Fitting a nanobody to the acidic face of a glyoxalase-family protein

A phenylalanine on a strand, an oily side chain among many acidic ones, is the most distinctive feature of this binding site. It belongs to a glyoxalase/bleomycin resistance/dioxygenase family protein from Bacteroidota, and the binder is a nanobody. Every structure and every binding effect described here is computed; none has been measured.

Target sequence: MEFDRTGIILYTSEYKKCVEFYRNIIGLTKMFETENLTCFKFGGSYLMVELADEYRGTETESDRIKTCLRMNVPNVKELADKLTEKNVEVDYQEHSWGTIAKFFDPDGNLCAFRDSDTFEKQIIK
Starting nanobody: QVQLVESGGGLVQAGGSLRLSCAASGSVSVFRSAGWYRQAPGKQRELVAAINRRGSIKYADSVKGRFTLSRDNAKNTVYLQMNSLKPEDTAVYYCNVKGLKEYWGQGTQVTVSS

In silico complex, binder last:
């Protein structure tokens, strides 16, 4: 399987500081930006810095999800259905901005498929 | 879909014991945390005990030394062993599992008579 793009999301409560760090200190070029999310070019892939929600319920710093591995594909539903057939729990979401399917690898690393078409429309031209 | 089925609640005299079970059904193979909350009438829902993915367990101060949380990975089931029960433990007990989403059981009543 080949992906149209790959990337990583960093979920952070230090949004402005992290965006400044990657833009000014590391020197990454912005691909696009929304109110609470900045996406950077990251070699052949992308790095998204996203403002995280506050802690909830039993969530602690040690069990908080801080990253997501992203894989851009033409058809998110098709791949989500294949994962479900293999007994992988999938959180399939259709939003006005795009379609995603979230899942864990066996070690609890968060992963997601993202539809390429709506992602490409976000890119600054 | 993930569904949580609680069992093991009921009426017990003070000083007695109960064991709660929560079985997860569906495609859940990975979780971030699992455990129990409780809610007494007129009070907010509060943490009782939770276990994270690394096996670390957190207990509410009010139940430490009396309650023991455990998990059977083969059955996708968490257990809460409740010993030395007190009338103030009377509440509806809710199973809680955090995976990709947060899941709650329907609750099981525990009543401790004096």
């Amino acid at each position: 399987m080949e992906f149209d793009r790959t990337g990583i999301i960093l979920y952070t409560s230090e949004y402005k500081k992290c965006v400044e760090f990657y833009r000014n200190i590391i020197g990454l070029t912005k691909m696009f930006e929304t109110e609470n999310l900045t996406c950077f070019k990251f070699g052949g892939s992308y790095l998204m810095v996203e403002l995280a929600d506050e802690y909830r319920g039993t969530e602690t710093e040690s069990d908080r999800i801080k990253t997501c591995l992203r894989m851009n594909v033409p058809n998110v539903k098709e791949l989500a259905d294949k994962l479900t057939e293999k007994n992988v729990e999938v959180d399939y979401q259709e939003h006005s901005w795009g379609t995603i399917a979230k899942f864990f690898d066996p070690d609890g690393n968060l992963c997601a498929f993202r539809d390429s078409d709506t992602f490409e429309k976000q890119i600054i031209k | 879909q993930v569904q949580l089925v609680e069992s093991g609640g009921g009426l017990v005299q003070a000083g007695g014991s109960l064991r709660l079970s929560c079985a997860a059904s569906g495609s859940v193979s990975v979780f971030r945390s699992a455990g129990w909350y409780r809610q007494a009438p007129g009070k907010q829902r509060e943490l009782v005990a939770a276990i994270n993915r690394r096996g670390s367990i957190k207990y509410a101060d009010s139940v430490k030394g009396r309650f023991t949380l455990s998990r059977d990975n083969a059955k996708n089931t968490v257990y809460l062993q409740m010993n030395s029960l007190k009338p103030e433990d009377t509440a509806v007990y809710y199973c809680n599992v955090k995976g990709l989403k947060e899941y709650w059981g329907q609750g099981t009543q525990v009543t401790v008579s004096s």

Residues are numbered sequentially along each chain, not by an antibody scheme. The phenylalanine is the target's F104. Around it lie the target's acids E59, D63, E89, D91 and D107, with the polar T58 close by. In the starting model, the binder's L100, in CDR3, packs against F104 and its strand neighbours, and V30, in CDR1, also touches F104. Binder arginines answer the acids: R32 in CDR1 forms a salt bridge with the target's E59, and R53 in CDR2 reaches the loop at P106 and D107. In CDR3, K101 pairs with the target's D91 and Y103 hydrogen-bonds to its E89. This starting nanobody is the first reference.

(1) The G99D variant of the binder is predicted to lose a great deal of affinity, so the reference stays. G99 sits in CDR3 beside L100 and has only slight contact with the target's F104. The model finds no dependable placement for D99, so its new contacts cannot be read. One inference is that this spot, filled by a residue with no side chain, has little room for a larger one.

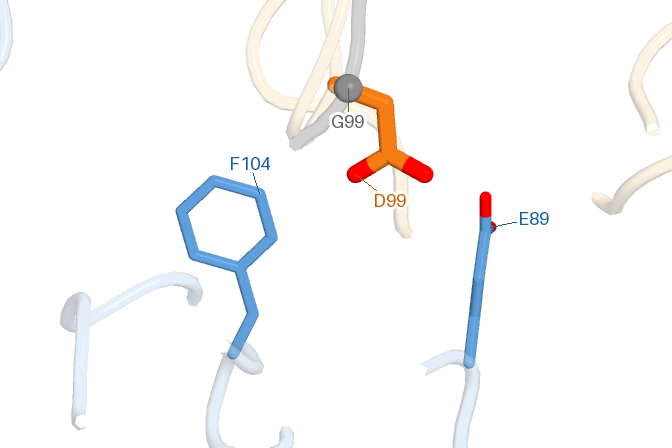
G99D in close-up, with the old side chain gray, the new one orange and the target's E89 and F104 blue. Here and below, any dashes link polar atoms that lie close in one sampled model; a bond that most other predictions lack is treated as absent in the text.

(2) The R32Y/R54G variant is predicted to bind the target worse, and the reference is kept. R32 bridges to the target's E59 and packs on its I65 and F104, whereas R54, in CDR2, has no lasting contact. Neither new residue is placed with confidence. Tyrosine is aromatic but uncharged, so losing the charge opposite E59 may matter, though the paired swaps cannot be separated.

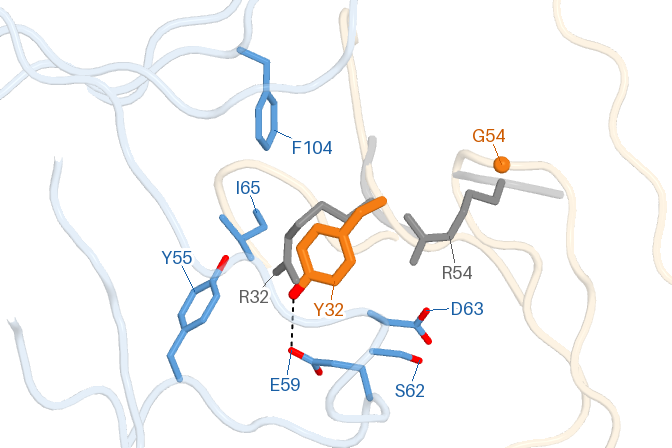
R32Y in close-up with R54G, showing the target's Y55, E59, S62, D63, I65 and F104.

(3) Swapping in R32Y/R53G is expected to leave the binder a weaker binder of the target, so this mutant is not carried forward. R53 hydrogen-bonds to the backbone of the target's P106 and packs on D107 and G108; R32 has the contacts just described. Again the model is unsure where the new residues settle. Two positive charges facing an acidic surface are gone, a plausible reason for the loss, but the share of each swap is unknown.

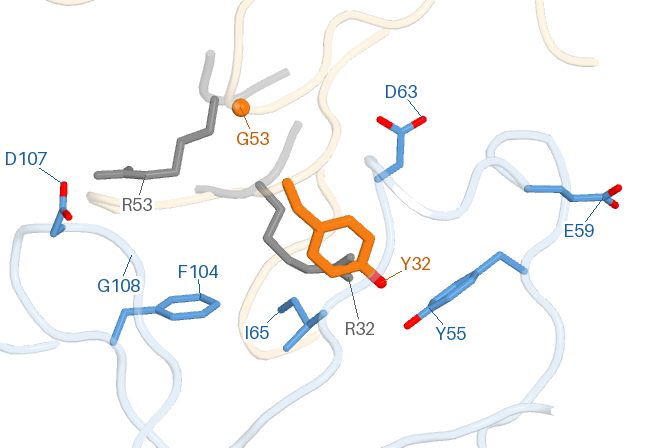
R32Y and R53G in close-up, with the target's Y55, E59, D63, I65, F104, D107 and G108.

(4) The A50S/R54H variant of the binder is predicted to keep its affinity, near enough, and the reference does not change. Both positions are in CDR2, and neither has a steady target contact before or after the swaps. The one recorded difference is elsewhere: the binder's R53 no longer packs on the target's G108. With so little altered at the interface, a level result is unsurprising.

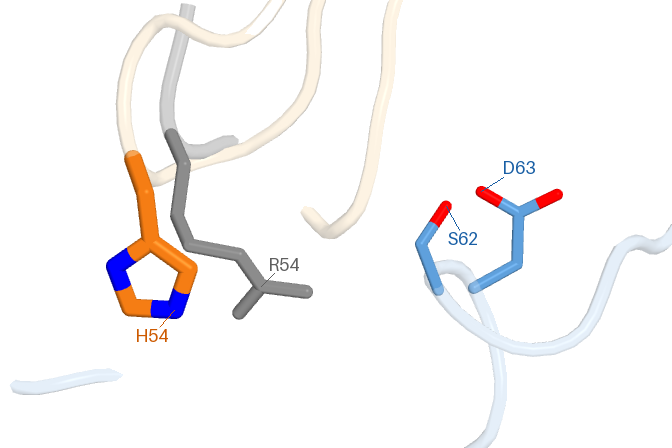
R54H in close-up, with the target's S62 and D63.

(5) The A34M variant is predicted to bind the target about as well as the reference, which stays in place. A34 is in CDR1 but does not steadily touch the target, and neither does M34. Yet in this model the binder's R53 gives up its hydrogen bond to the backbone of the target's P106 and its packing on D107 and G108. The contacts do not explain why that loss carries no predicted cost.

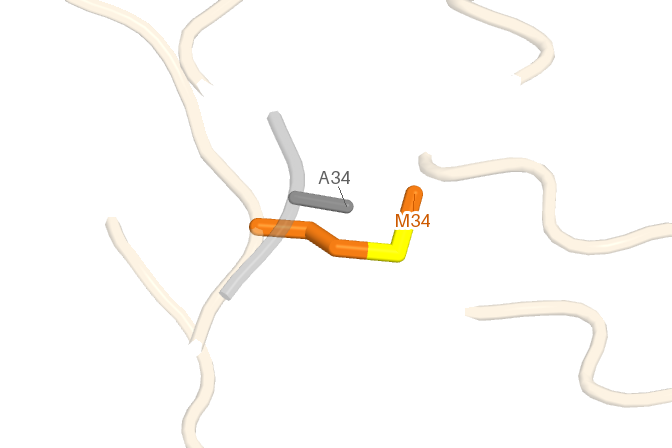
A34M in close-up, where no target residue is near enough to be drawn.

(6) Swapping in R32Q is expected to leave the binder an about equally good binder of the target, and the reference is retained. The salt bridge from R32 to the target's E59 disappears, but Q32 still packs on I65 and F104 and hydrogen-bonds to the backbone of G108. Two other binder residues now meet E59: Y37 through a hydrogen bond and K98 through a salt bridge. These new polar contacts may make up for the missing charge at position 32.

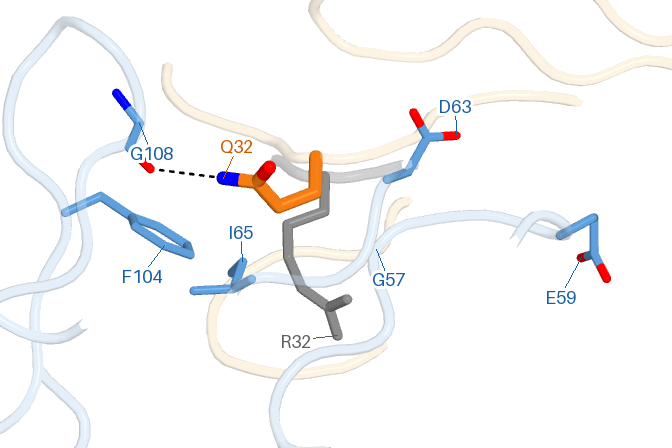
R32Q in close-up, with the target's G57, E59, D63, I65, F104 and G108.

(7) The S27N variant of the binder is predicted to hold its affinity at about the same level, so the reference remains. S27, early in CDR1, packs on the target's E89; N27 packs on the neighbouring N87 instead. Both side chains are small, polar and uncharged, so one modest contact seems to be traded for another.

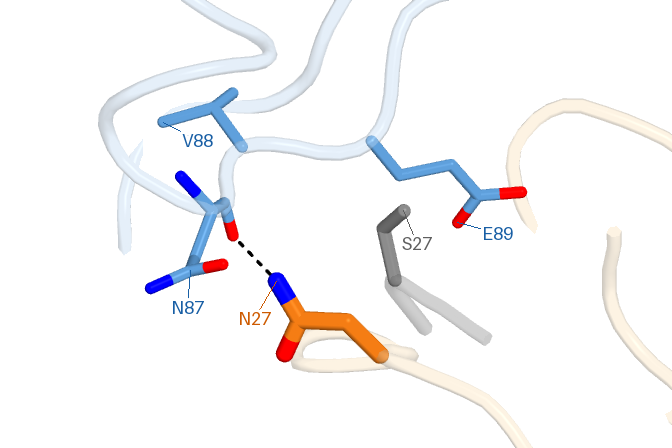
S27N in close-up, with the target's N87, V88 and E89.

(8) The R53E/Y103M variant is predicted to bind the target far worse, and it is set aside. R53 contacts the target's P106, D107 and G108, while Y103, in CDR3, hydrogen-bonds to E89. Neither replacement has a trustworthy position in the model. E53 would bring negative charge towards the target's D107, where repulsion is likely, while methionine lacks tyrosine's hydroxyl. Which swap does more harm cannot be told.

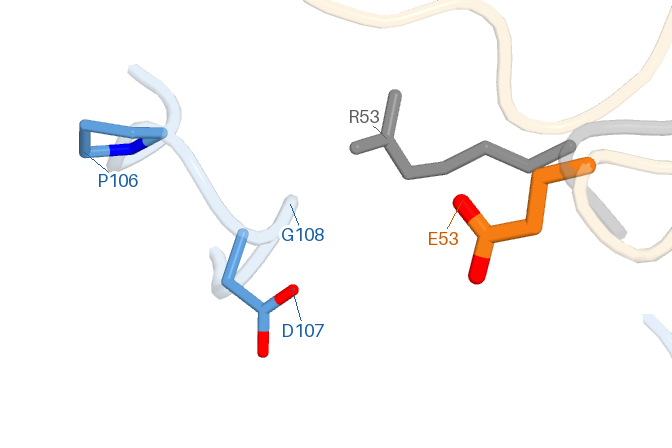
R53E in close-up, with the target's P106, D107 and G108.

(9) Swapping in S33I is expected to leave the binder a stronger binder of the target, and this mutant becomes the new reference. S33, in CDR1, has only a slight contact with the target's D63; I33 packs against it properly. Nearby, the backbone of the binder's V28 now hydrogen-bonds to the backbone of E89, S29 hydrogen-bonds to E89 and Y103 packs on it, while R53 stops packing on G108. The larger side chain probably fills more of the space between the two proteins.

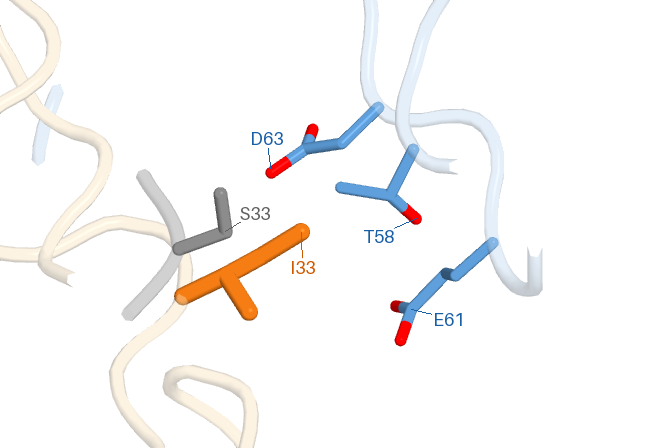
S33I in close-up, with the target's T58, E61 and D63.

(10) The S27H/R32K variant of the binder is predicted to lose much of its affinity, so the S33I reference stands. In that reference, S27 packs on the target's E89, and R32 hydrogen-bonds to the backbone of D63 while packing on I65 and F104. The new side chains have no reliable placement. Lysine keeps the positive charge of arginine, so charge alone does not account for the drop, and histidine at position 27 may be partly responsible.

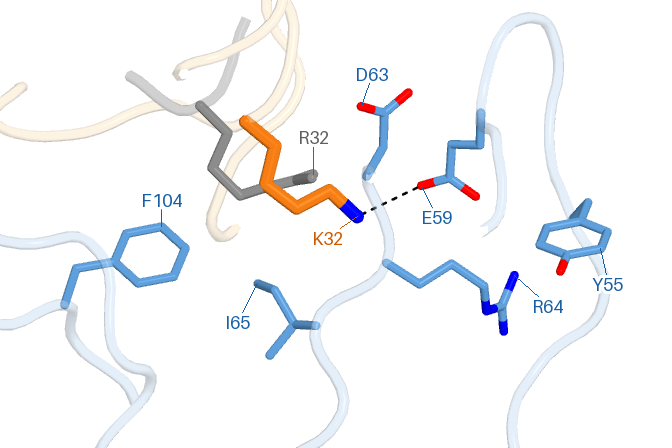
R32K in close-up, with the target's Y55, E59, D63, R64, I65 and F104.

(11) The K58N/G99W variant is predicted to bind the target far worse, and the reference is unchanged. K58, in CDR2, has no steady target contact; G99 lies lightly against the target's F104. Neither new residue is confidently positioned. Tryptophan is aromatic and might seem suited to a phenylalanine, but its bulk may be too much here, a reading that also fits G99D. K58N could contribute as well.

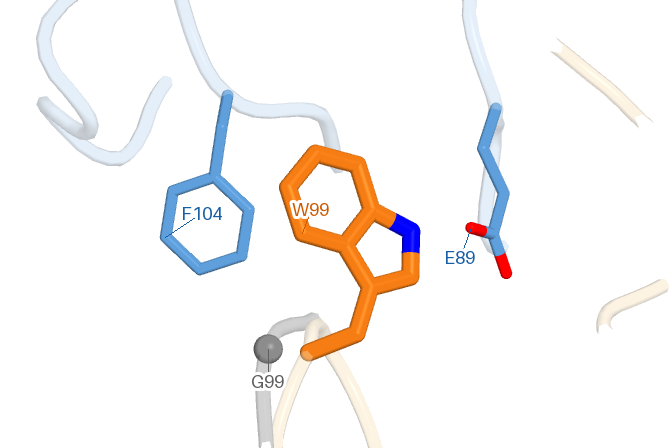
G99W in close-up, with the target's E89 and F104.

(12) Swapping in L100Q is expected to leave the binder a much weaker binder of the target, so the reference keeps L100. This CDR3 leucine packs on the target's E89, V90, D91, K102, F103 and F104, the broadest contact of any binder side chain. The model cannot settle Q100 into a clear arrangement. Here a single swap isolates the effect: a polar side chain probably suits the oily surface around F103 and F104 poorly.

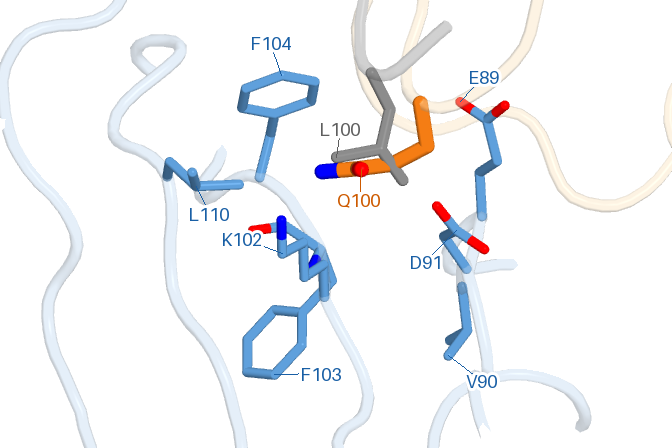
L100Q in close-up, with the target's E89, V90, D91, K102, F103, F104 and L110.

(13) The V28T/K98L variant of the binder is predicted to gain affinity, and it becomes the new reference, with I33 still in place. T28, in CDR1, keeps the backbone hydrogen bonds to the target's N87 and E89 but loses V28's packing on N87. In CDR3, K98 had only brushed T58, whereas L98 packs on R56 and E59. The binder's R54 also gains a salt bridge with D63. Leucine's nonpolar packing may help, but the swaps were made together.

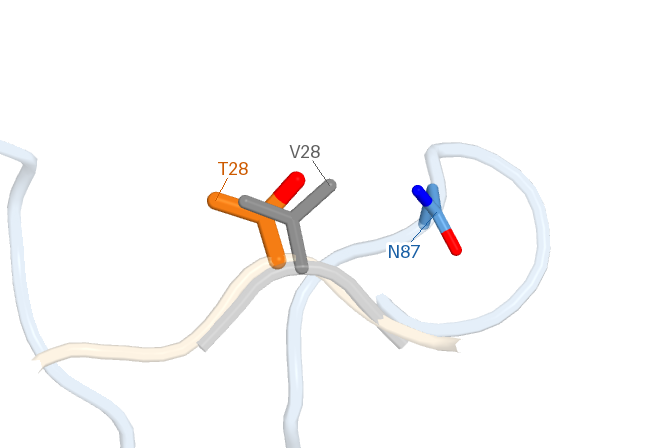
V28T in close-up, with the target's N87.

(14) The I33W variant is predicted to bind the target far worse, and the reference holds on to I33. That isoleucine packs on the target's E59 and D63. W33 packs on T58 and D63 and even hydrogen-bonds to D63, so the contacts listed do not explain the large drop. The size of tryptophan may be a problem, but nothing in the model shows this directly.

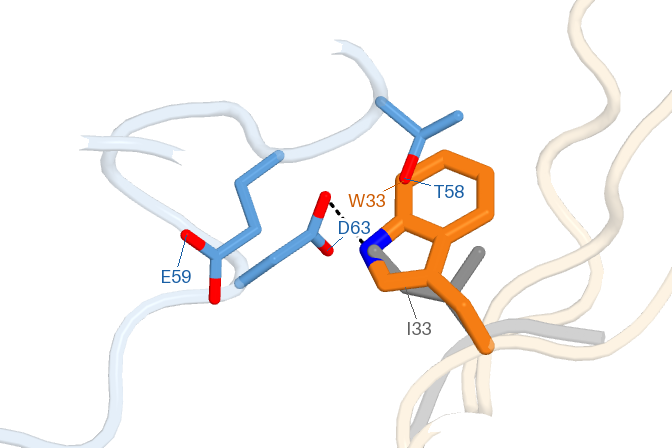
I33W in close-up, with the target's T58, E59 and D63.

(15) Swapping in A50I/R54G is expected to leave the binder a weaker binder of the target, so neither swap is kept. In the current reference, R54 hydrogen-bonds to the target's S62 and forms a salt bridge with D63; G54 has no steady contact. I50 packs on T58 just as A50 does, although the binder's L47 stops touching T58. Losing the positive charge beside D63 is the likelier cause, but the pairing leaves some doubt.

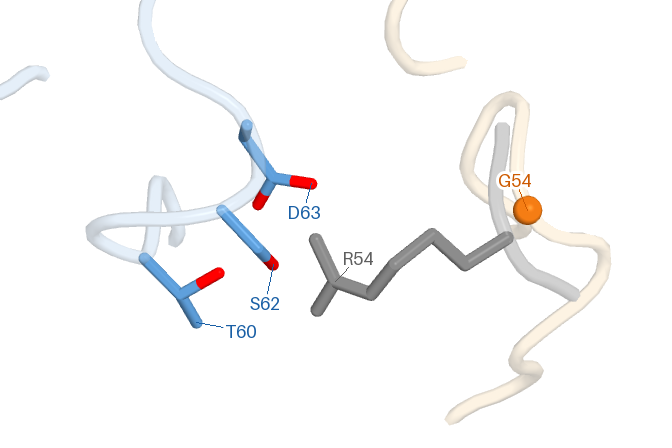
R54G in close-up, with the target's T60, S62 and D63.

(16) The I33R/A34M variant of the binder is predicted to gain affinity, and it becomes the reference. R33 forms a salt bridge with the target's D63, hydrogen-bonds to T58 and packs on both, while M34 still has no steady contact. The binder's S29, Y37 and L98 gain packing, but N52 and R54 each lose a hydrogen bond and L47 loses its touch on T58. Arginine's charge opposite D63 probably helps; A34M was neutral alone in the starting background, though its part here is not isolated.

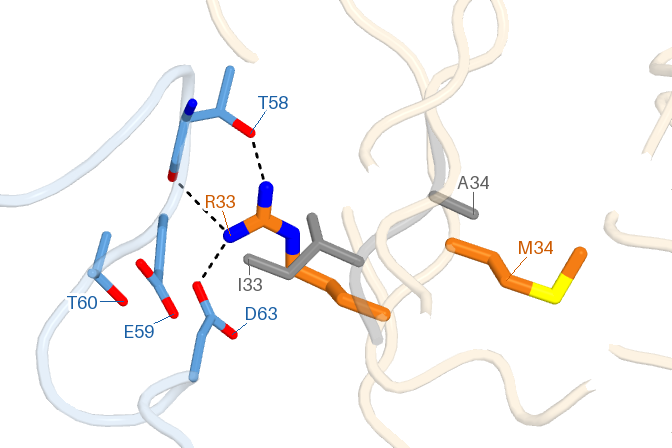
I33R and A34M in close-up, with the target's T58, E59, T60 and D63.

This last reference is the best design overall, predicted to bind far better than the starting nanobody. It differs from it by V28T, S33R, A34M and K98L, and its modelled interface is moderately confident.

Final nanobody: QVQLVESGGGLVQAGGSLRLSCAASGSTSVFRRMGWYRQAPGKQRELVAAINRRGSIKYADSVKGRFTLSRDNAKNTVYLQMNSLKPEDTAVYYCNVLGLKEYWGQGTQVTVSS

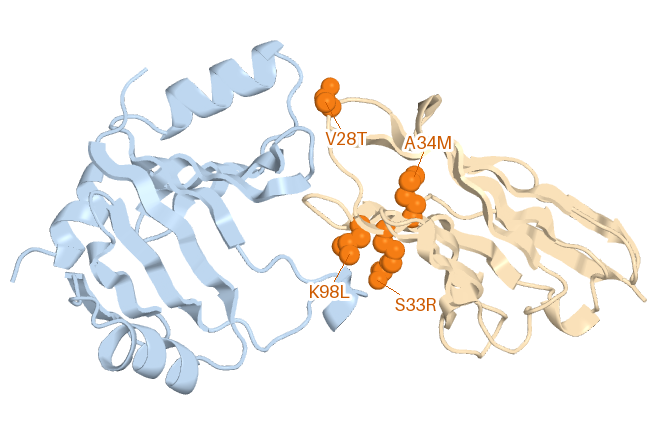
The whole final complex, with the target pale blue, the binder pale orange and the side chains that differ from the start as orange spheres.

What the predictions favor on this target is an oily centre with positive charge around it. At the centre, position 100 needs a nonpolar side chain against F103 and F104, and leucine serves; glutamine is predicted to be costly. Next to it, position 99 is best left as glycine, since both larger residues tried there did badly, one of them alongside another swap.

Towards D63, position 33 favors isoleucine over serine and, with A34M alongside, arginine over isoleucine; tryptophan is to be avoided. Leucine at 98, packing near E59 and D63, came with a gain shared with V28T. Arginine at 54 is worth keeping once it reaches D63, though the evidence comes from paired swaps.

At position 32, arginine or glutamine is tolerated, while tyrosine and lysine appeared only in losing pairs. Arginine at 53 suits D107, and glycine or glutamate there also came in losing pairs, yet its contacts sometimes vanished at no predicted cost. Near E89, serine or asparagine at 27 does equally well, and tyrosine at 103 is the safer choice. Overall, the predictions favor matching the target's acids with well-placed positive charge, keeping polar groups out of the oily centre, and not assuming that a larger side chain will bind better.